Nanobody design against a DUF1292 domain-containing protein

Target, a DUF1292 domain-containing protein: MDPFNIKTGFGEHEVTLTILPHENGYYKVIYFGGVLGAVRYENDTDLWEVVPPEEVEAGDLPLYQDDLSGDRLKIVLDEETVDEIGEEIEQMINQK

Starting nanobody (numbered sequentially, not by an antibody scheme): EVQLVESGGGLVQAGGSLRLSCVASGIDIDDHQMAWYRQPPGNERDWVATIFGDDPDYADSVKGRFTVSRDNAKNTLYLQMNSLEPEDTATYYCWDFNEPIWGQGTLVTVSS

Predicted complex (target, then binder):
């Protein structure tokens, strides 16, 4: 599966995230070239959830490092953010 | 066999310029999302720039000084580095998000 970009809102801001699909069925979330984490649709809960870090292979790309200048929007994979990311992923997967 | 081979690194004085190349073989990088990362001595690998289609994006520390581009006919990704600073000293790696592999890297040393 090819990577793709999504745009998602955080308050009055919009950011672009790069989504890297993994063959194990989760999606790595890349922000400015670093791994914020991964998300997966969970059939048991019918929700998009954060993949536990121990299940995510973290060796190939660096982890995301906060911007020292403070100008870049800080992104945290909380429940609301993961829901929005999941919706954007679903829209991209279902495009024809 | 899939390979990415970086070249063009070297020793350069601050304020100078270099152009790095990353030649791909065993894959076709047309339409791939490609990136440059760098690893300063004794530090972790940092993101430098990404190109997706015609849409480049850059780390804040290099924006305005570095330009990522590609030549699909040559199956090659480039990084033009201008106004180099000693803090740019690192081994530079290219990365293919569509075929997750690392190249061997090319060393850039910027002297003051």
């Amino acid at each position: 599966m090819d990577p793709f970009n999504i745009k998602t809102g955080f308050g009055e801001h919009e950011v672009t995230l790069t989504i890297l699909p993994h063959e194990n069925g989760y999606y790595k979330v890349i922000y400015f070239g670093g791994v914020l984490g991964a998300v997966r649709y969970e059939n048991d809960t019918d929700l998009w959830e954060v993949v536990p870090p121990e299940e995510v292979e973290a060796g190939d790309l660096p982890l995301y490092q906060d911007d020292l200048s403070g100008d870049r929007l800080k992104i945290v994979l909380d429940e609301e953010t993961v829901d929005e990311i999941g919706e954007e992923i679903e829209q991209m997967i279902n495009q024809k | 066999e899939v390979q990415l081979v970086e070249s063009g690194g070297g020793l350069v004085q601050a304020g100078g310029s270099l152009r790095l190349s990353c030649v791909a073989s065993g894959i076709d990088i047309d339409d791939h999302q490609m990136a440059w990362y760098r690893q300063p001595p004794g530090n972790e690998r940092d993101w430098v720039a990404t190109i997706f289609g015609d849409d480049p994006d850059y780390a804040d520390s290099v924006k305005g000084r570095f330009t990522v581009s590609r030549d699909n006919a040559k199956n090659t990704l480039y990084l033009q580095m201008n106004s180099l600073e000693p803090e740019d000293t690192a081994t530079y790696y290219c990365w293919d998000f569509n075929e997750p592999i690392w190249g061997q890297g090319t060393l850039v040393t910027v002297s003051s």

All structures and binding effects described here are computed, not measured.

1. F97->I/N98->W, both in CDR3, is predicted to weaken binding. In the starting design, the first reference, F97 packs against target P3 and L61, while N98 grazes target D2 and P3. The variant cannot be placed reliably on the target. Losing the flat ring or adding a bulky indole beside it could be responsible, and neither mutation is kept.

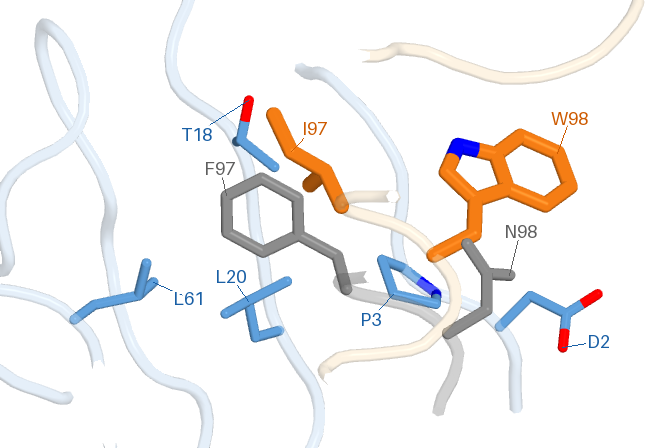
F97->I/N98->W near target D2, P3, T18, L20 and L61, with old side chains in gray, new ones in orange and target residues in blue. These views use one predicted model apiece and draw its polar contacts as dashes; the discussion ignores those that don't recur across predictions.

2. The CDR2 pair F52->K/D57->N is strongly disfavored by the calculation. F52 rests against target N5 in the reference, and D57 lightly touches target F32. The variant has no dependable binding mode. It removes an aromatic contact and makes CDR2 more positive by two charges, but these effects cannot be separated.

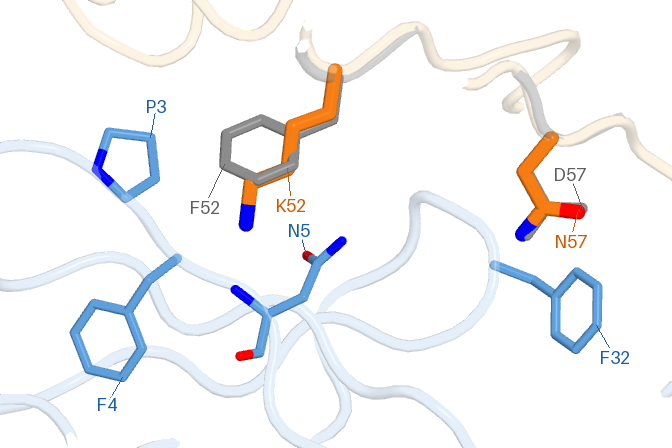
F52->K/D57->N laid onto the reference pose, with target P3, F4, N5 and F32.

3. Y58->F, in CDR2, is predicted to be neutral. The tyrosine only brushes target F32, and the phenylalanine makes no consistent contact. The hydroxyl appears to contribute little at this peripheral position, and Y58 stays.

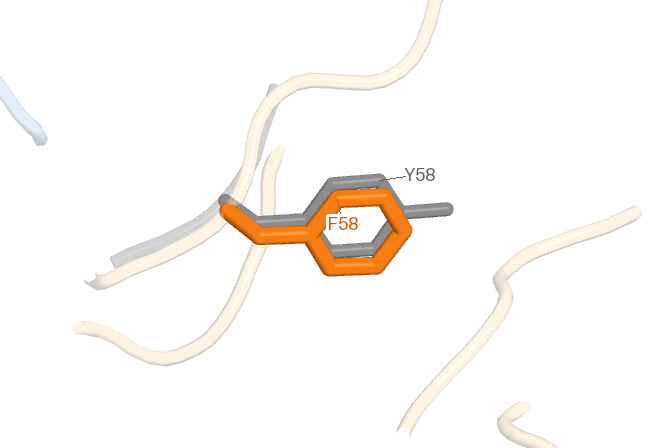
Y58->F, with no target residue close enough to be drawn.

4. With Q33->K in CDR1, predicted affinity decreases sharply. The glutamine lies in light contact with target P3, N5 and T18, whereas the lysine variant finds no convincing position on the target. These three residues are uncharged, so a lysine here would probably be partly buried without a compensating partner.

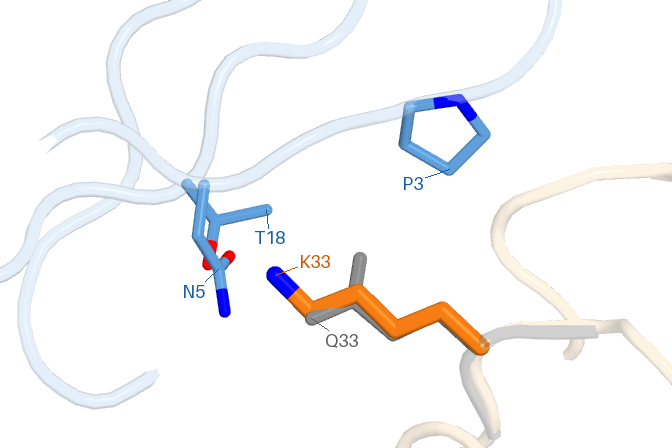
Q33->K laid onto the reference pose, with target P3, N5 and T18.

5. P100->E, in CDR3, is predicted to bind more tightly. The proline has no lasting contact with the target, and the glutamate only skims target D60, another acid, so the contacts do not explain the gain. One possibility is that removing proline lets CDR3 adopt a more suitable backbone shape. This variant becomes the reference.

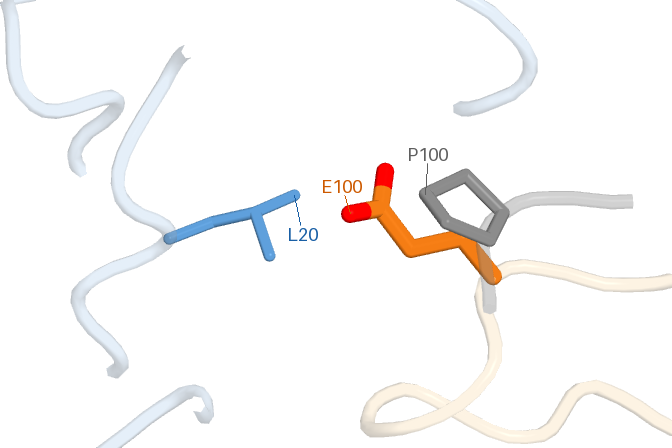
P100->E with target L20.

6. Y58->R, in CDR2, leaves predicted affinity essentially unchanged. Arginine, like tyrosine, makes only marginal contact with target F32. Since both a plain ring and a positive charge are tolerated, position 58 probably faces mostly solvent. The reference keeps Y58.

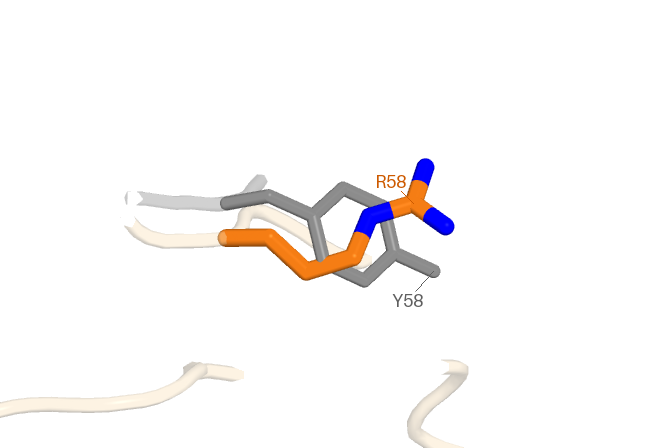
Y58->R, with no target residue near enough to appear.

7. W95->L, at the base of CDR3, is predicted to be deleterious. The tryptophan lies against target loop residues D60 and L61. Leucine just reaches L61, and the nanobody shifts on the target. The broad indole seems to provide a seat for this loop that a smaller hydrophobic side chain cannot, and W95 is retained.

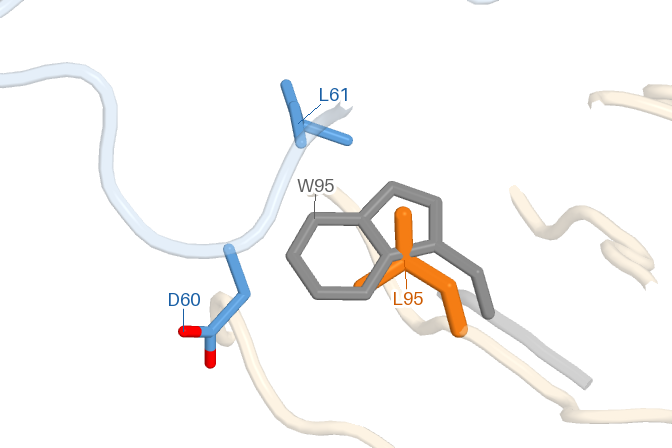
W95->L with target D60 and L61.

8. For E100->L in CDR3, the calculation shows no clear preference. The faint contact between the glutamate and target D60 gives way to leucine packing against L20 on a target strand. That two such different side chains perform alike suggests the earlier gain comes from replacing proline rather than from adding charge. E100 stays.

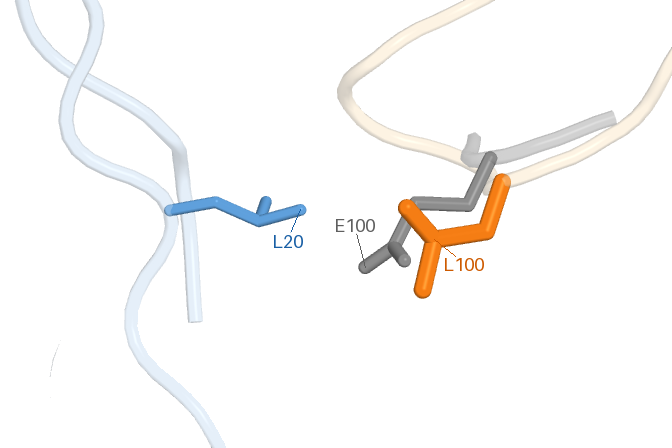
E100->L with target L20.

9. Predicted affinity increases with Q33->L in CDR1. In the current reference, the glutamine forms hydrogen bonds with target N5 and T18. Leucine gives these up and packs against target P3, F4 and N5, while nanobody F97 gains contact with target T18. A close nonpolar fit at the start of this strand is apparently worth more than the hydrogen bonds, which must compete with water. The variant is the new reference.

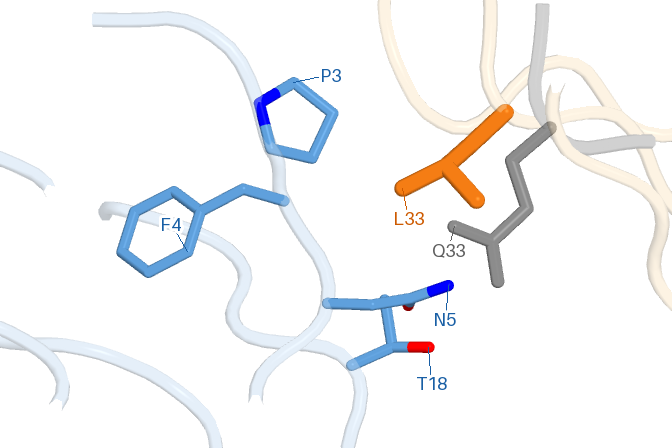
Q33->L with target P3, F4, N5 and T18.

10. L33->T/F97->S, in CDR1 and CDR3, is predicted to bind about as well as the reference. Threonine replaces the leucine's packing with a hydrogen bond to target N5. Serine merely grazes target P3 and L20, where the phenylalanine covers P3, T18, I30 and L61. Elsewhere, nanobody F52 gains target T16, W95 exchanges target D60 for L20, and E100 loses its packing on L20. This rearrangement may offset the loss of two large side chains, but it does not show that either mutation is harmless alone. Neither is carried forward.

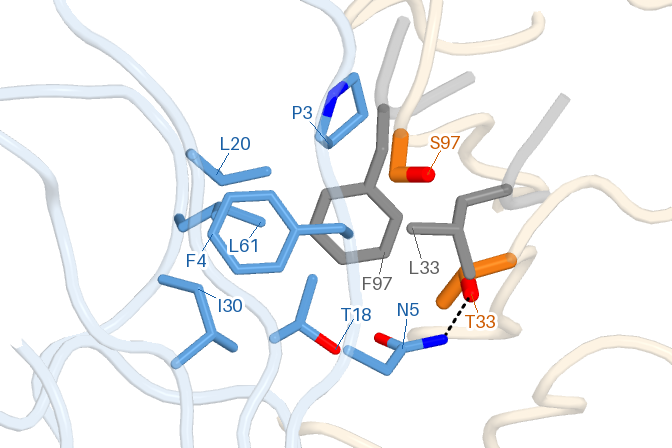
L33->T/F97->S with target P3, F4, N5, T18, L20, I30 and L61.

11. L33->P, in CDR1, is predicted to bind far more weakly. Proline keeps none of the leucine's stable contacts with target P3, F4 and N5, and nanobody F97 loses target T18 and I30. Nanobody F52 now packs against target F4, N5 and T18, which evidently does not compensate. Proline has little reach and no backbone NH, so it may both leave a gap and distort the end of CDR1.

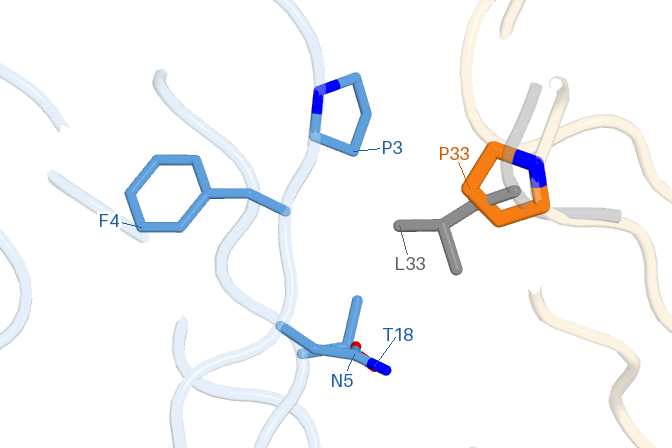
L33->P with target P3, F4, N5 and T18.

12. The calculation disfavors L33->V in CDR1. Of the leucine's three target partners, valine retains only P3, while nanobody F52 takes up F4 and N5. Nanobody E100 loses target L20, and nanobody D31 comes close to the like-charged target D2. Hydrophobicity alone seems insufficient: valine lacks the reach of leucine and cannot form the hydrogen bond seen with threonine. L33 stays.

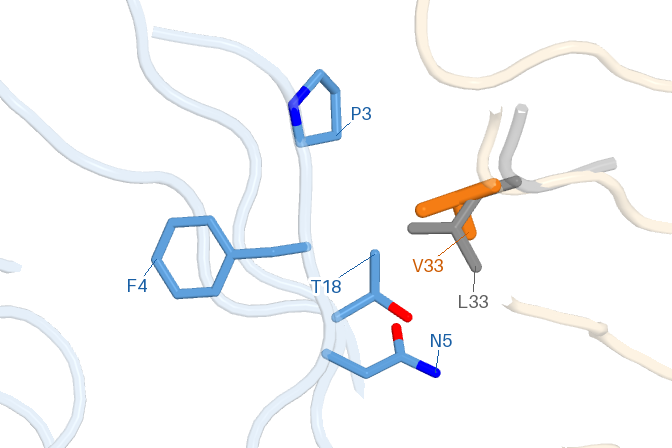
L33->V with target P3, F4, N5 and T18.

13. F52->L, in CDR2, has no appreciable effect on predicted binding. With L33 in place, F52 only brushes target N5, and leucine does the same. An aromatic ring appears dispensable here in this background, and the reference is unchanged.

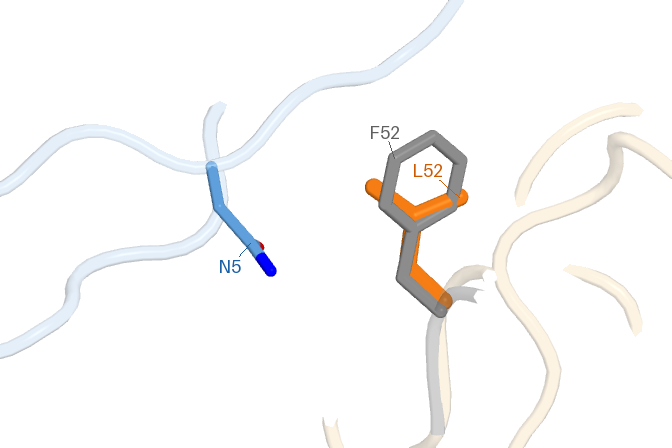
F52->L with target N5.

14. L33->P/W95->Y, in CDR1 and CDR3, is predicted to weaken binding greatly. Proline reduces the leucine's packing to a slight touch on target P3, and tyrosine keeps target L61 but loses the tryptophan's contact with target D60. Nanobody F97 trades target T18 and I30 for L20, E100 loses L20, and F52 gains target F4 and N5. L33->P alone already causes a large predicted loss, so the result says little about tyrosine at 95.

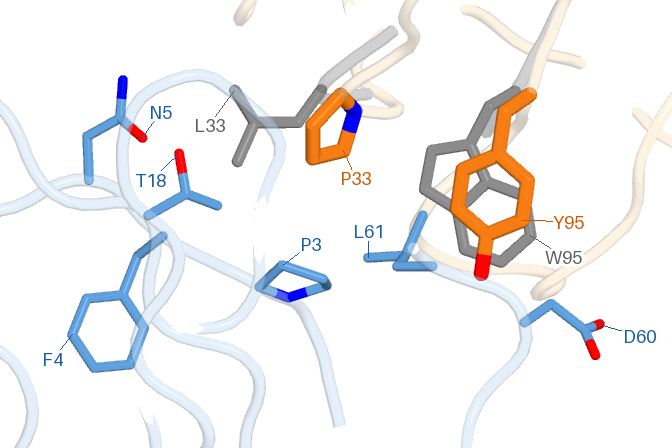
L33->P/W95->Y with target P3, F4, N5, T18, D60 and L61.

15. The CDR2 pair F52->H/P56->I is predicted to be beneficial. Histidine lightly touches target P3 and N5, where phenylalanine touches only N5, and neither proline nor isoleucine at 56 has a persistent target contact. The main changes lie elsewhere: nanobody D55 forms a salt bridge with target K7, and L33 gains packing against target T18. The pair may reshape CDR2 so that D55 reaches the lysine, although neither mutation can be credited alone. Both enter the reference.

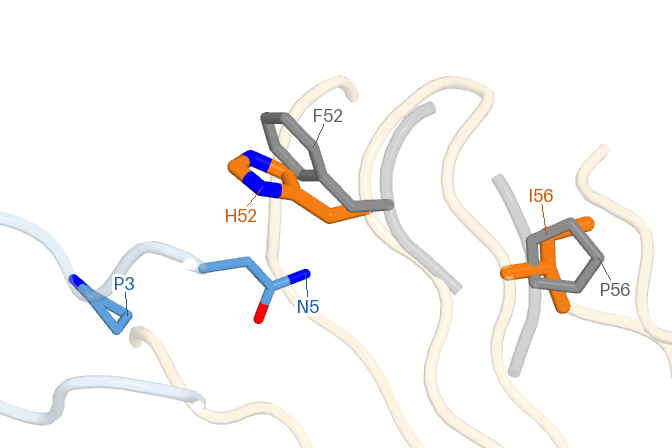
F52->H/P56->I with target P3 and N5.

16. D57->E, in CDR2, is neutral in the calculation. The aspartate packs against target T16. The longer glutamate keeps that contact, adds a hydrogen bond to T16 and forms a salt bridge with target K7. These additions bring no clear predicted gain, perhaps because nanobody D55 already pairs with K7 and exposed polar contacts are worth little. D57 stays.

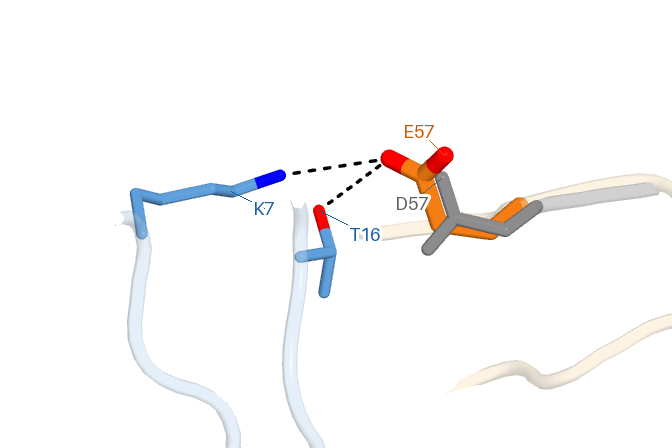
D57->E with target K7 and T16.

The best design is variant 15, which carries Q33->L/F52->H/P56->I/P100->E. It is predicted to bind much more tightly than the starting nanobody, and its interface is modelled with confidence.

Final sequence: EVQLVESGGGLVQAGGSLRLSCVASGIDIDDHLMAWYRQPPGNERDWVATIHGDDIDYADSVKGRFTVSRDNAKNTLYLQMNSLEPEDTATYYCWDFNEEIWGQGTLVTVSS

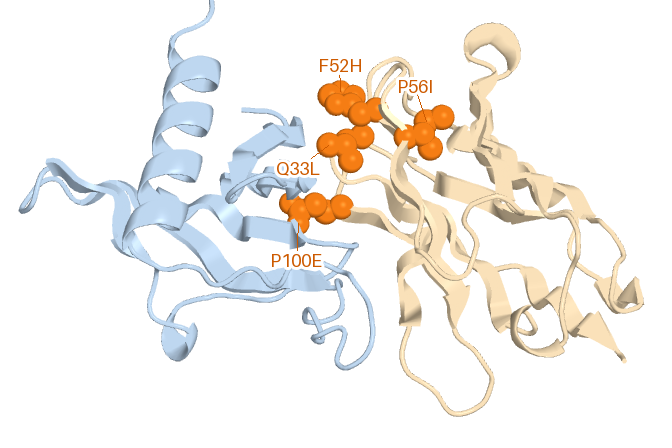
The whole final complex, with the target in pale blue, the nanobody in pale orange and side chains that differ from the start as orange spheres.

The predictions favor a largely nonpolar nanobody surface that covers the target's strands and neighboring loops. On the loop side, nanobody W95 and W102 pack against target D60 and L61, and position 95 prefers tryptophan to the smaller leucine. Framework Y37 hydrogen-bonds to the backbone of target G33 and packs against G33, L61 and P62, while W47 covers target F32 and G33. These framework contacts persist from the start but are not tested by mutation, nor is the close approach of nanobody D60 to the like-charged target D67.

On the strand side, leucine is the favored residue among those tried at nanobody position 33, filling the space by target P3, F4 and T18. Nanobody F97 spans target P3, T18, I30 and L61, although serine is tolerated there when paired with T33. At the edge, the favored CDR2 carries H52 and I56 together, with acidic D55 meeting target K7 and D57 against target T16. Position 100, beside target L20, accepts glutamate or leucine, and position 58 is indifferent to the substitutions tried.

The calculations argue against lysine, proline or valine at 33, leucine at 95, proline at 100, and the pairs F52->K/D57->N and F97->I/N98->W. Extra contacts at the rim do not by themselves raise predicted affinity.